A lone tryptophan lies among the strands of this site on a bacterial GyrI-like small molecule binding domain protein, in a surface rich in tyrosines and acidic side chains. The binder is an antibody Fv. Every structure and binding outcome here is predicted, and none comes from a measurement.

Target: METIVIKLNPELLENPDLDLRYTVPDRIEELSDKKIMDNGYDYLEGQNNPIGIWMKTESAEQNYQFIIDMLKKEMFLENDLSKSAEIYISKSDCDELENCKKVYPL

Starting design: VH: EVQLVQSGAEVKKPGSSVKVSCKASGGSLSNYGISWVRQAPGQGLEWMGAILRGGGTPNYAQKFQGRVTITADESTSTAYMELSSLRSEDTAVYYCARASESGFDLDYWGQGTLVTVSS VL: NFMLTQPHSVSESPGKTVTISCTRSSGGSISRIYQWYQQRPGSAPTTVIYENNQRPSGVPDRFSGSIDSSSNSASLTISGLKTEDEADYYCQSEEAKKRVAVFGGGTKLTVL

HC and LC mark the binder's heavy and light chains, and residues with neither mark belong to the target. Numbering is sequential along each chain.

## Variant 1

The starting design has no reliable pose. Is tyrosine in place of HC Ser100, in CDR-H3, an upgrade?

Yes, a predicted upgrade, and it is carried forward. The complex now settles into a pose, but the tyrosine makes no steady target contact, so contacts do not explain the gain.

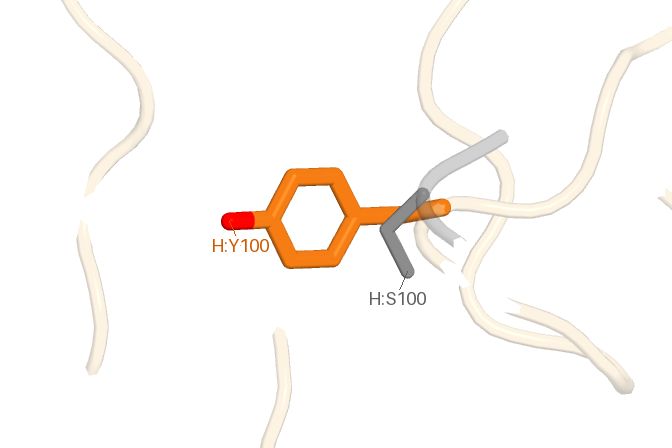
Tyrosine (orange) in place of HC Ser100 (gray), with no target residue (blue in other close-ups) near enough to draw. Dashes in these pictures mark polar contacts in a single prediction; some don't hold up in repeat predictions, and the text doesn't count them.

## Variant 2

Tyrosines go in place of LC Ile33 and LC Glu51, and asparagine in place of LC Arg99. The isoleucine rests against Tyr41, Asp42 and Tyr43, the glutamate against Tyr43, and the arginine against Tyr22. Briefly, what happens to binding?

It is predicted to be badly impaired, with no dependable pose. All three LC loops change, so no single mutation can be blamed.

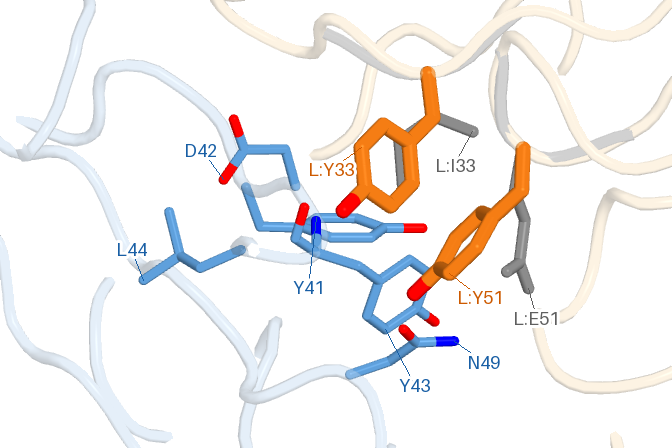
Tyrosines in place of LC Ile33 and LC Glu51, overlaid on the earlier pose near Tyr41, Asp42 and Tyr43.

## Variant 3

HC Glu101 grazes Leu18, and LC Arg99 touches Tyr22. LC Arg32, in CDR-L1, hydrogen-bonds to the Asn39 backbone and lies against Gly40, Tyr41, Asp42 and Trp54. Is binding preserved, improved or reduced with valine, proline and tyrosine in their respective places?

Greatly reduced, by prediction. No trustworthy pose remains to show which loss matters.

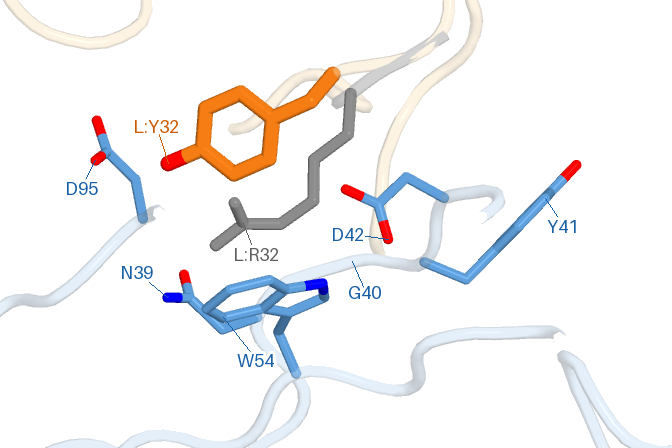
Tyrosine in place of LC Arg32, overlaid on the earlier pose near Asn39, Asp42 and Trp54.

## Variant 4

LC Ile30 touches Asn39, LC Ile33 lies along Tyr41 to Tyr43, and LC Glu94 hydrogen-bonds to Tyr22 and Tyr41. With leucine, valine and tryptophan in their respective places, does the variant match, exceed or fall short of the best design so far?

Its modelled binding falls far short, without a settled pose. Trading a bridging carboxylate for a bulky ring is a plausible cause, though that mutation is not isolated.

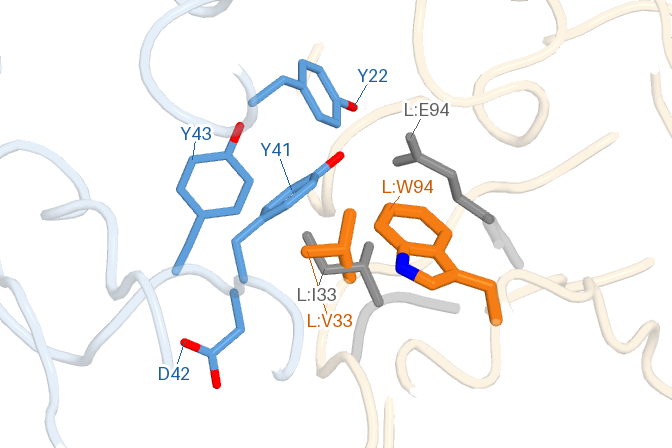
Valine in place of LC Ile33 and tryptophan in place of LC Glu94, near Tyr22, Tyr41 and Tyr43.

## Variant 5

Would phenylalanine in place of LC Arg32, which bonds to the Asn39 backbone and touches Trp54, make the binder better?

Probably not; it looks far worse, and the predicted pose is lost. The ring offers neither a hydrogen-bond donor nor a positive charge, which this acidic patch may need.

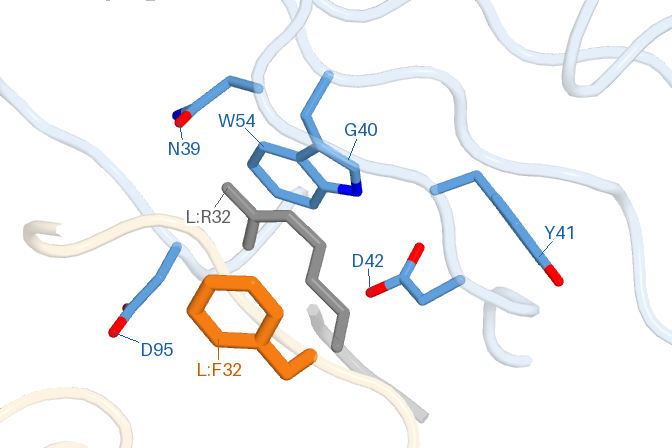
Phenylalanine in place of LC Arg32, overlaid on the earlier pose near Asn39, Asp42 and Trp54.

## Variant 6

HC Asp105, in CDR-H3, has no lasting target contact. Is serine in its place an upgrade?

No, a large predicted downgrade, with no reliable pose. Contacts do not explain it, though the loop's shape might be affected.

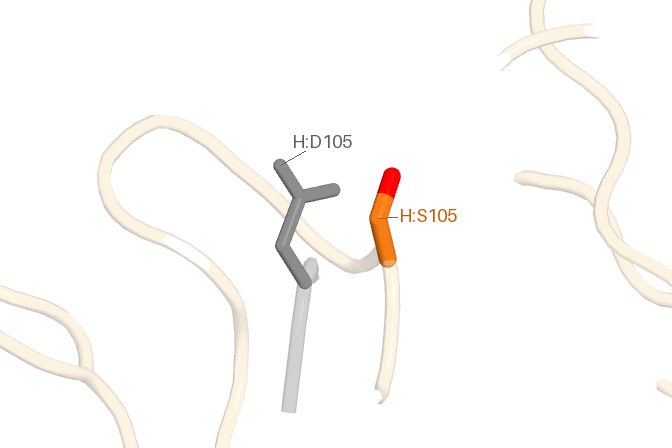
Serine in place of HC Asp105, with no target residue near enough to draw.

## Variant 7

Briefly, what does alanine in place of LC Arg32, which spans Asn39 to Asp42 and Trp54, do to binding?

It severely impairs predicted binding and leaves the pose uncertain. Since small and aromatic replacements both fail, arginine's reach and polar tip probably matter more than bulk.

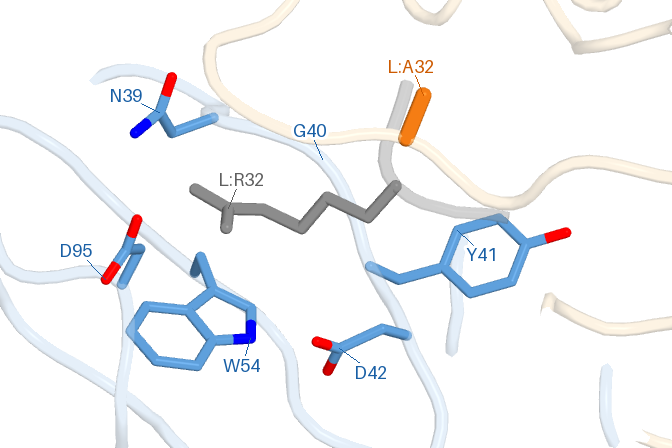
Alanine in place of LC Arg32, overlaid on the earlier pose near Asn39, Asp42 and Trp54.

## Variant 8

HC Glu101 only brushes Leu18. Is binding preserved, improved or reduced with tyrosine in its place?

Sharply reduced in the model, which finds no convincing pose. So faint a contact does not account for so large a loss.

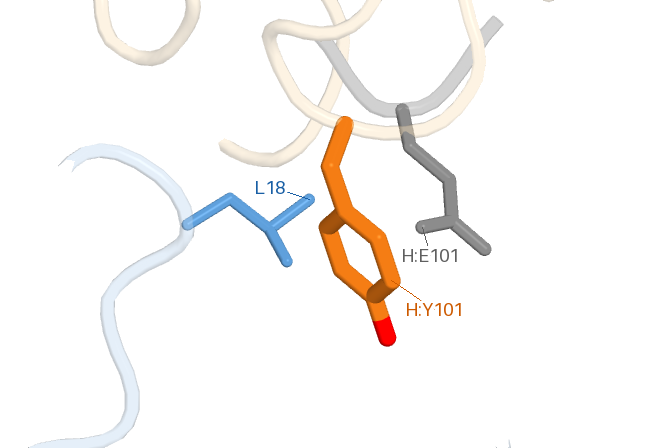
Tyrosine in place of HC Glu101, beside Leu18.

## Variant 9

LC Ala96, in CDR-L3, sits against Tyr41. With threonine in its place, does the variant retain, exceed or fall short of the binding of the best design so far?

It retains about the same predicted binding and is not kept. Threonine still touches Tyr41 and adds a hydrogen bond to Asp38. LC Arg32 gains a backbone bond with Tyr41 while LC Ile30 loses its packing against Asn39, so the changes may offset one another.

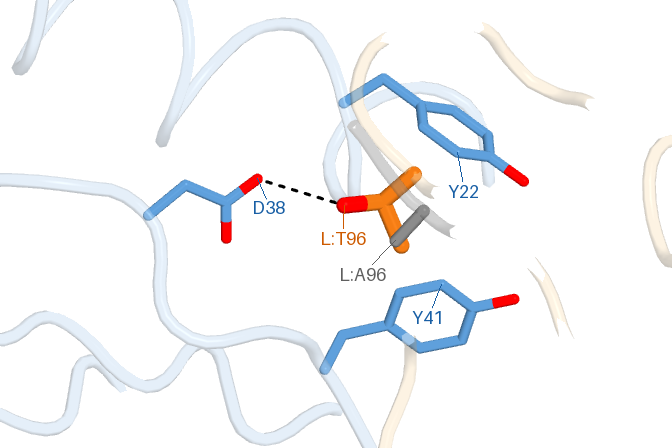
Threonine in place of LC Ala96, near Tyr22, Asp38 and Tyr41.

## Variant 10

Serine goes in place of HC Asp105, isoleucine in place of HC Asp107, and serine in place of LC Lys97. Neither aspartate steadily touches the target, while the lysine forms a salt bridge with Glu29. Would this make the binder better?

Probably, yes: the prediction is far better, and all three are carried forward. The HC positions still make no steady contact, and LC Ser97 meets Asp38. The pose shifts, bringing HC Leu52 onto Tyr22, HC Arg53 onto Asp19 and HC Tyr100 onto Leu18. LC Ile30 stops packing against Asn39, and LC Arg32 gives up its Asn39 bond and Tyr41 contact.

Broader HC engagement may explain the gain, but no single mutation earns the credit. Serine at HC 105 fares badly alone, so its effect seems to depend on context.

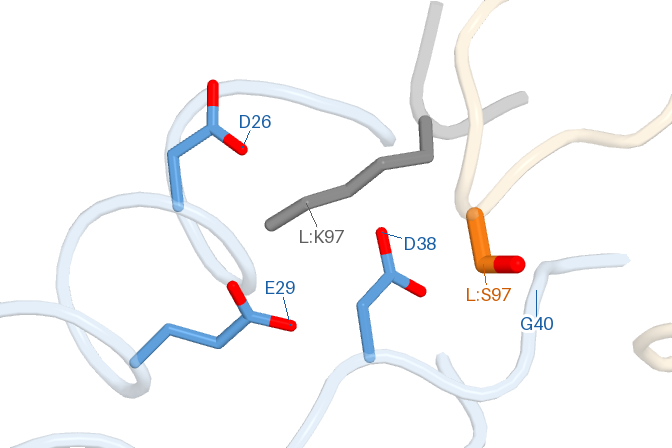
Serine in place of LC Lys97, near Asp26, Glu29 and Asp38.

## Variant 11

LC Ser29, in CDR-L1, touches Asn39. Is arginine in its place an upgrade?

No, a predicted downgrade. Arginine also reaches Trp54 and Asp95, but LC Ile30 loses its backbone hydrogen bonds with Asn39 and Tyr41. That pairing is probably worth more than the added contacts.

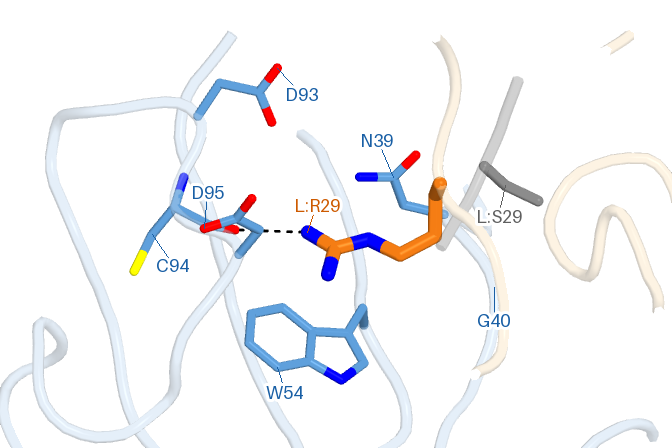
Arginine in place of LC Ser29, near Asn39, Trp54 and Asp95.

## Variant 12

HC Gly103, in CDR-H3, skims Arg21 and Tyr22. Briefly, what does proline in its place do to binding?

It greatly impairs computed binding, and no clear pose survives. Proline may forbid a backbone shape that glycine allows.

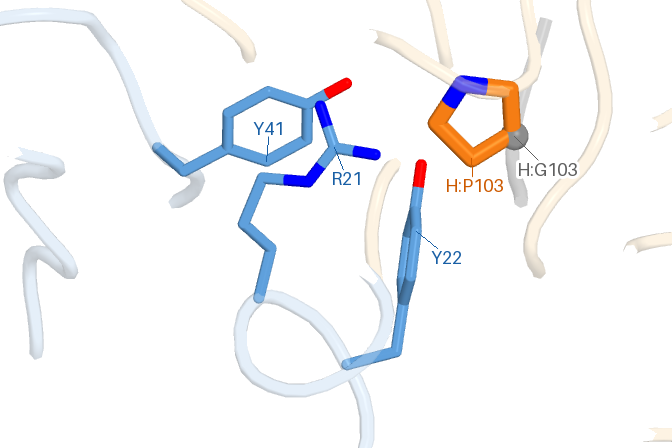
Proline in place of HC Gly103, near Arg21, Tyr22 and Tyr41.

## Variant 13

HC Ser102 nestles against Asp19, hydrogen-bonding to its backbone and side chain and to Arg21. Is binding preserved, improved or reduced with histidine in its place?

Much reduced, by prediction. Histidine keeps the Asp19 packing and the bond from its own backbone to Arg21, but the side-chain hydrogen bonds vanish. The ring probably cannot reproduce the small hydroxyl's geometry.

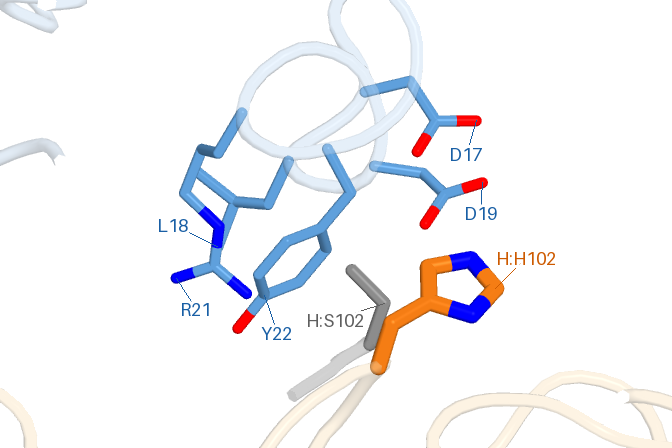
Histidine in place of HC Ser102, near Asp19 and Arg21.

## Variant 14

LC Glu94, in CDR-L3, hydrogen-bonds to Tyr22 and Tyr41. With leucine in its place, does the variant match, exceed or fall short of the best design so far?

Its predicted binding falls short. Leucine still rests on Tyr41 but cannot accept either hydrogen bond, the likely cost. Elsewhere, HC Glu101 gains a salt bridge with Arg21, while HC Tyr100 and HC Ser102 lose packing.

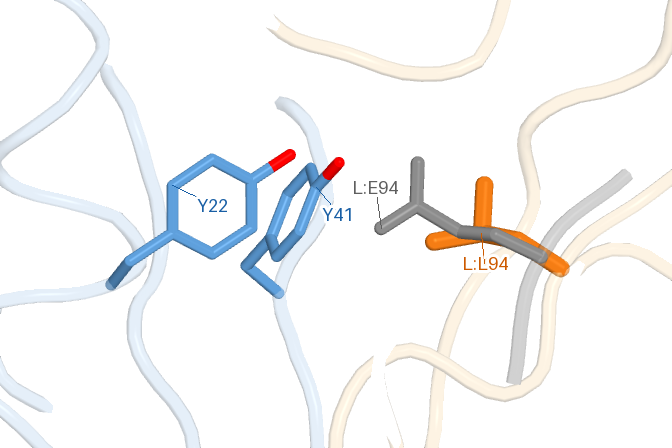
Leucine in place of LC Glu94, beside Tyr22 and Tyr41.

## Variant 15

Tyrosines go in place of HC Ser102, which bonds to Asp19 and Arg21, and LC Ser97, which touches Asp38. Threonine goes in place of LC Ala96, which lies against Gly40 and Tyr41. Would this make the binder better?

Probably not; it looks far worse, with no credible predicted pose. The histidine result makes bulk at HC 102 a suspect, but the other mutations may contribute.

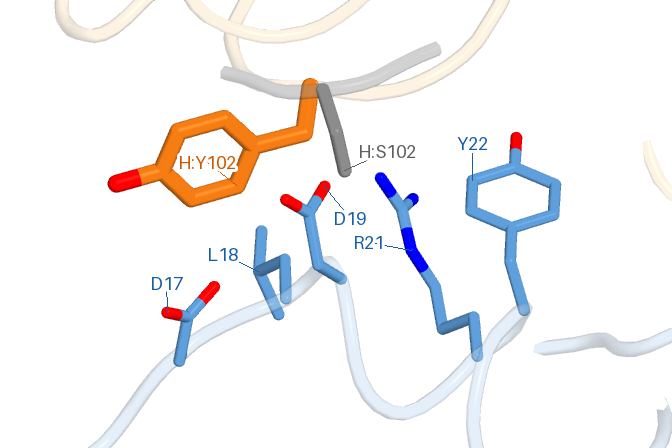
Tyrosine in place of HC Ser102, near Asp19 and Arg21.

## Variant 16

LC Ile30 pairs its backbone with Asn39 and Tyr41 and presses against Asp42, Trp54 and Asp95. Is alanine in its place an upgrade?

No, a steep predicted downgrade. Alanine touches Asn39 and Trp54 and keeps only the Asn39 backbone bond, while LC Arg32 loses a salt bridge with Glu96 and CDR-H3 loses some packing. The larger side chain probably holds CDR-L1 in register.

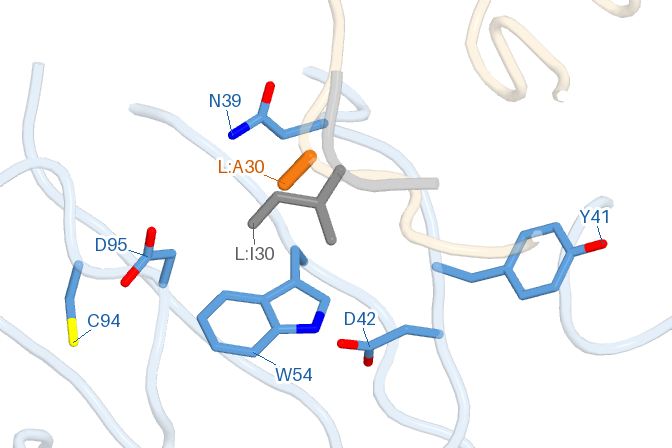
Alanine in place of LC Ile30, near Asn39, Tyr41, Trp54 and Asp95.

## The resulting design

Variant 10 is the best overall and is predicted to bind far better than the start. It carries HC Tyr100, HC Ser105, HC Ile107 and LC Ser97.

Final design: VH: EVQLVQSGAEVKKPGSSVKVSCKASGGSLSNYGISWVRQAPGQGLEWMGAILRGGGTPNYAQKFQGRVTITADESTSTAYMELSSLRSEDTAVYYCARAYESGFSLIYWGQGTLVTVSS VL: NFMLTQPHSVSESPGKTVTISCTRSSGGSISRIYQWYQQRPGSAPTTVIYENNQRPSGVPDRFSGSIDSSSNSASLTISGLKTEDEADYYCQSEEASKRVAVFGGGTKLTVL

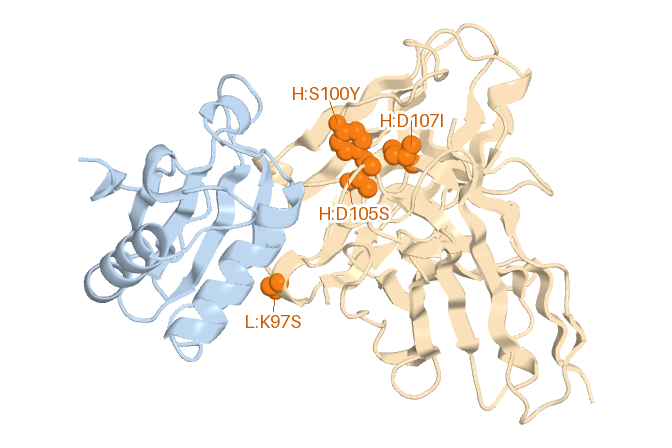
The final complex, with the target pale blue, the binder pale orange and side chains that differ from the start as orange spheres.

## What this target wants

Along the target's strands, the predictions favor backbone pairing with Asn39 and Tyr41, supported by a sizeable hydrophobic side chain at LC 30. They favor arginine at LC 32, which ends up bridging Asp42 and Glu96, and a hydrogen-bond acceptor at LC 94 for Tyr22 and Tyr41.

On the helical side, they favor a small hydroxyl at HC 102 for Asp19 and Arg21, glycine at HC 103, and tyrosine at HC 100 against Leu18. Complementary charges, not tested singly, complete the modelled interface: HC Arg53 with Asp17 and Asp19, LC Glu51 with Arg21, and LC Arg99 with Asp26 and Asp38.

The predictions disfavor swapping hydrogen-bonding side chains for rings or hydrophobic groups, placing proline at HC 103, and adding contacts at the expense of backbone pairing. CDR-H3 positions with little or no target contact can still matter, and are best judged in combination.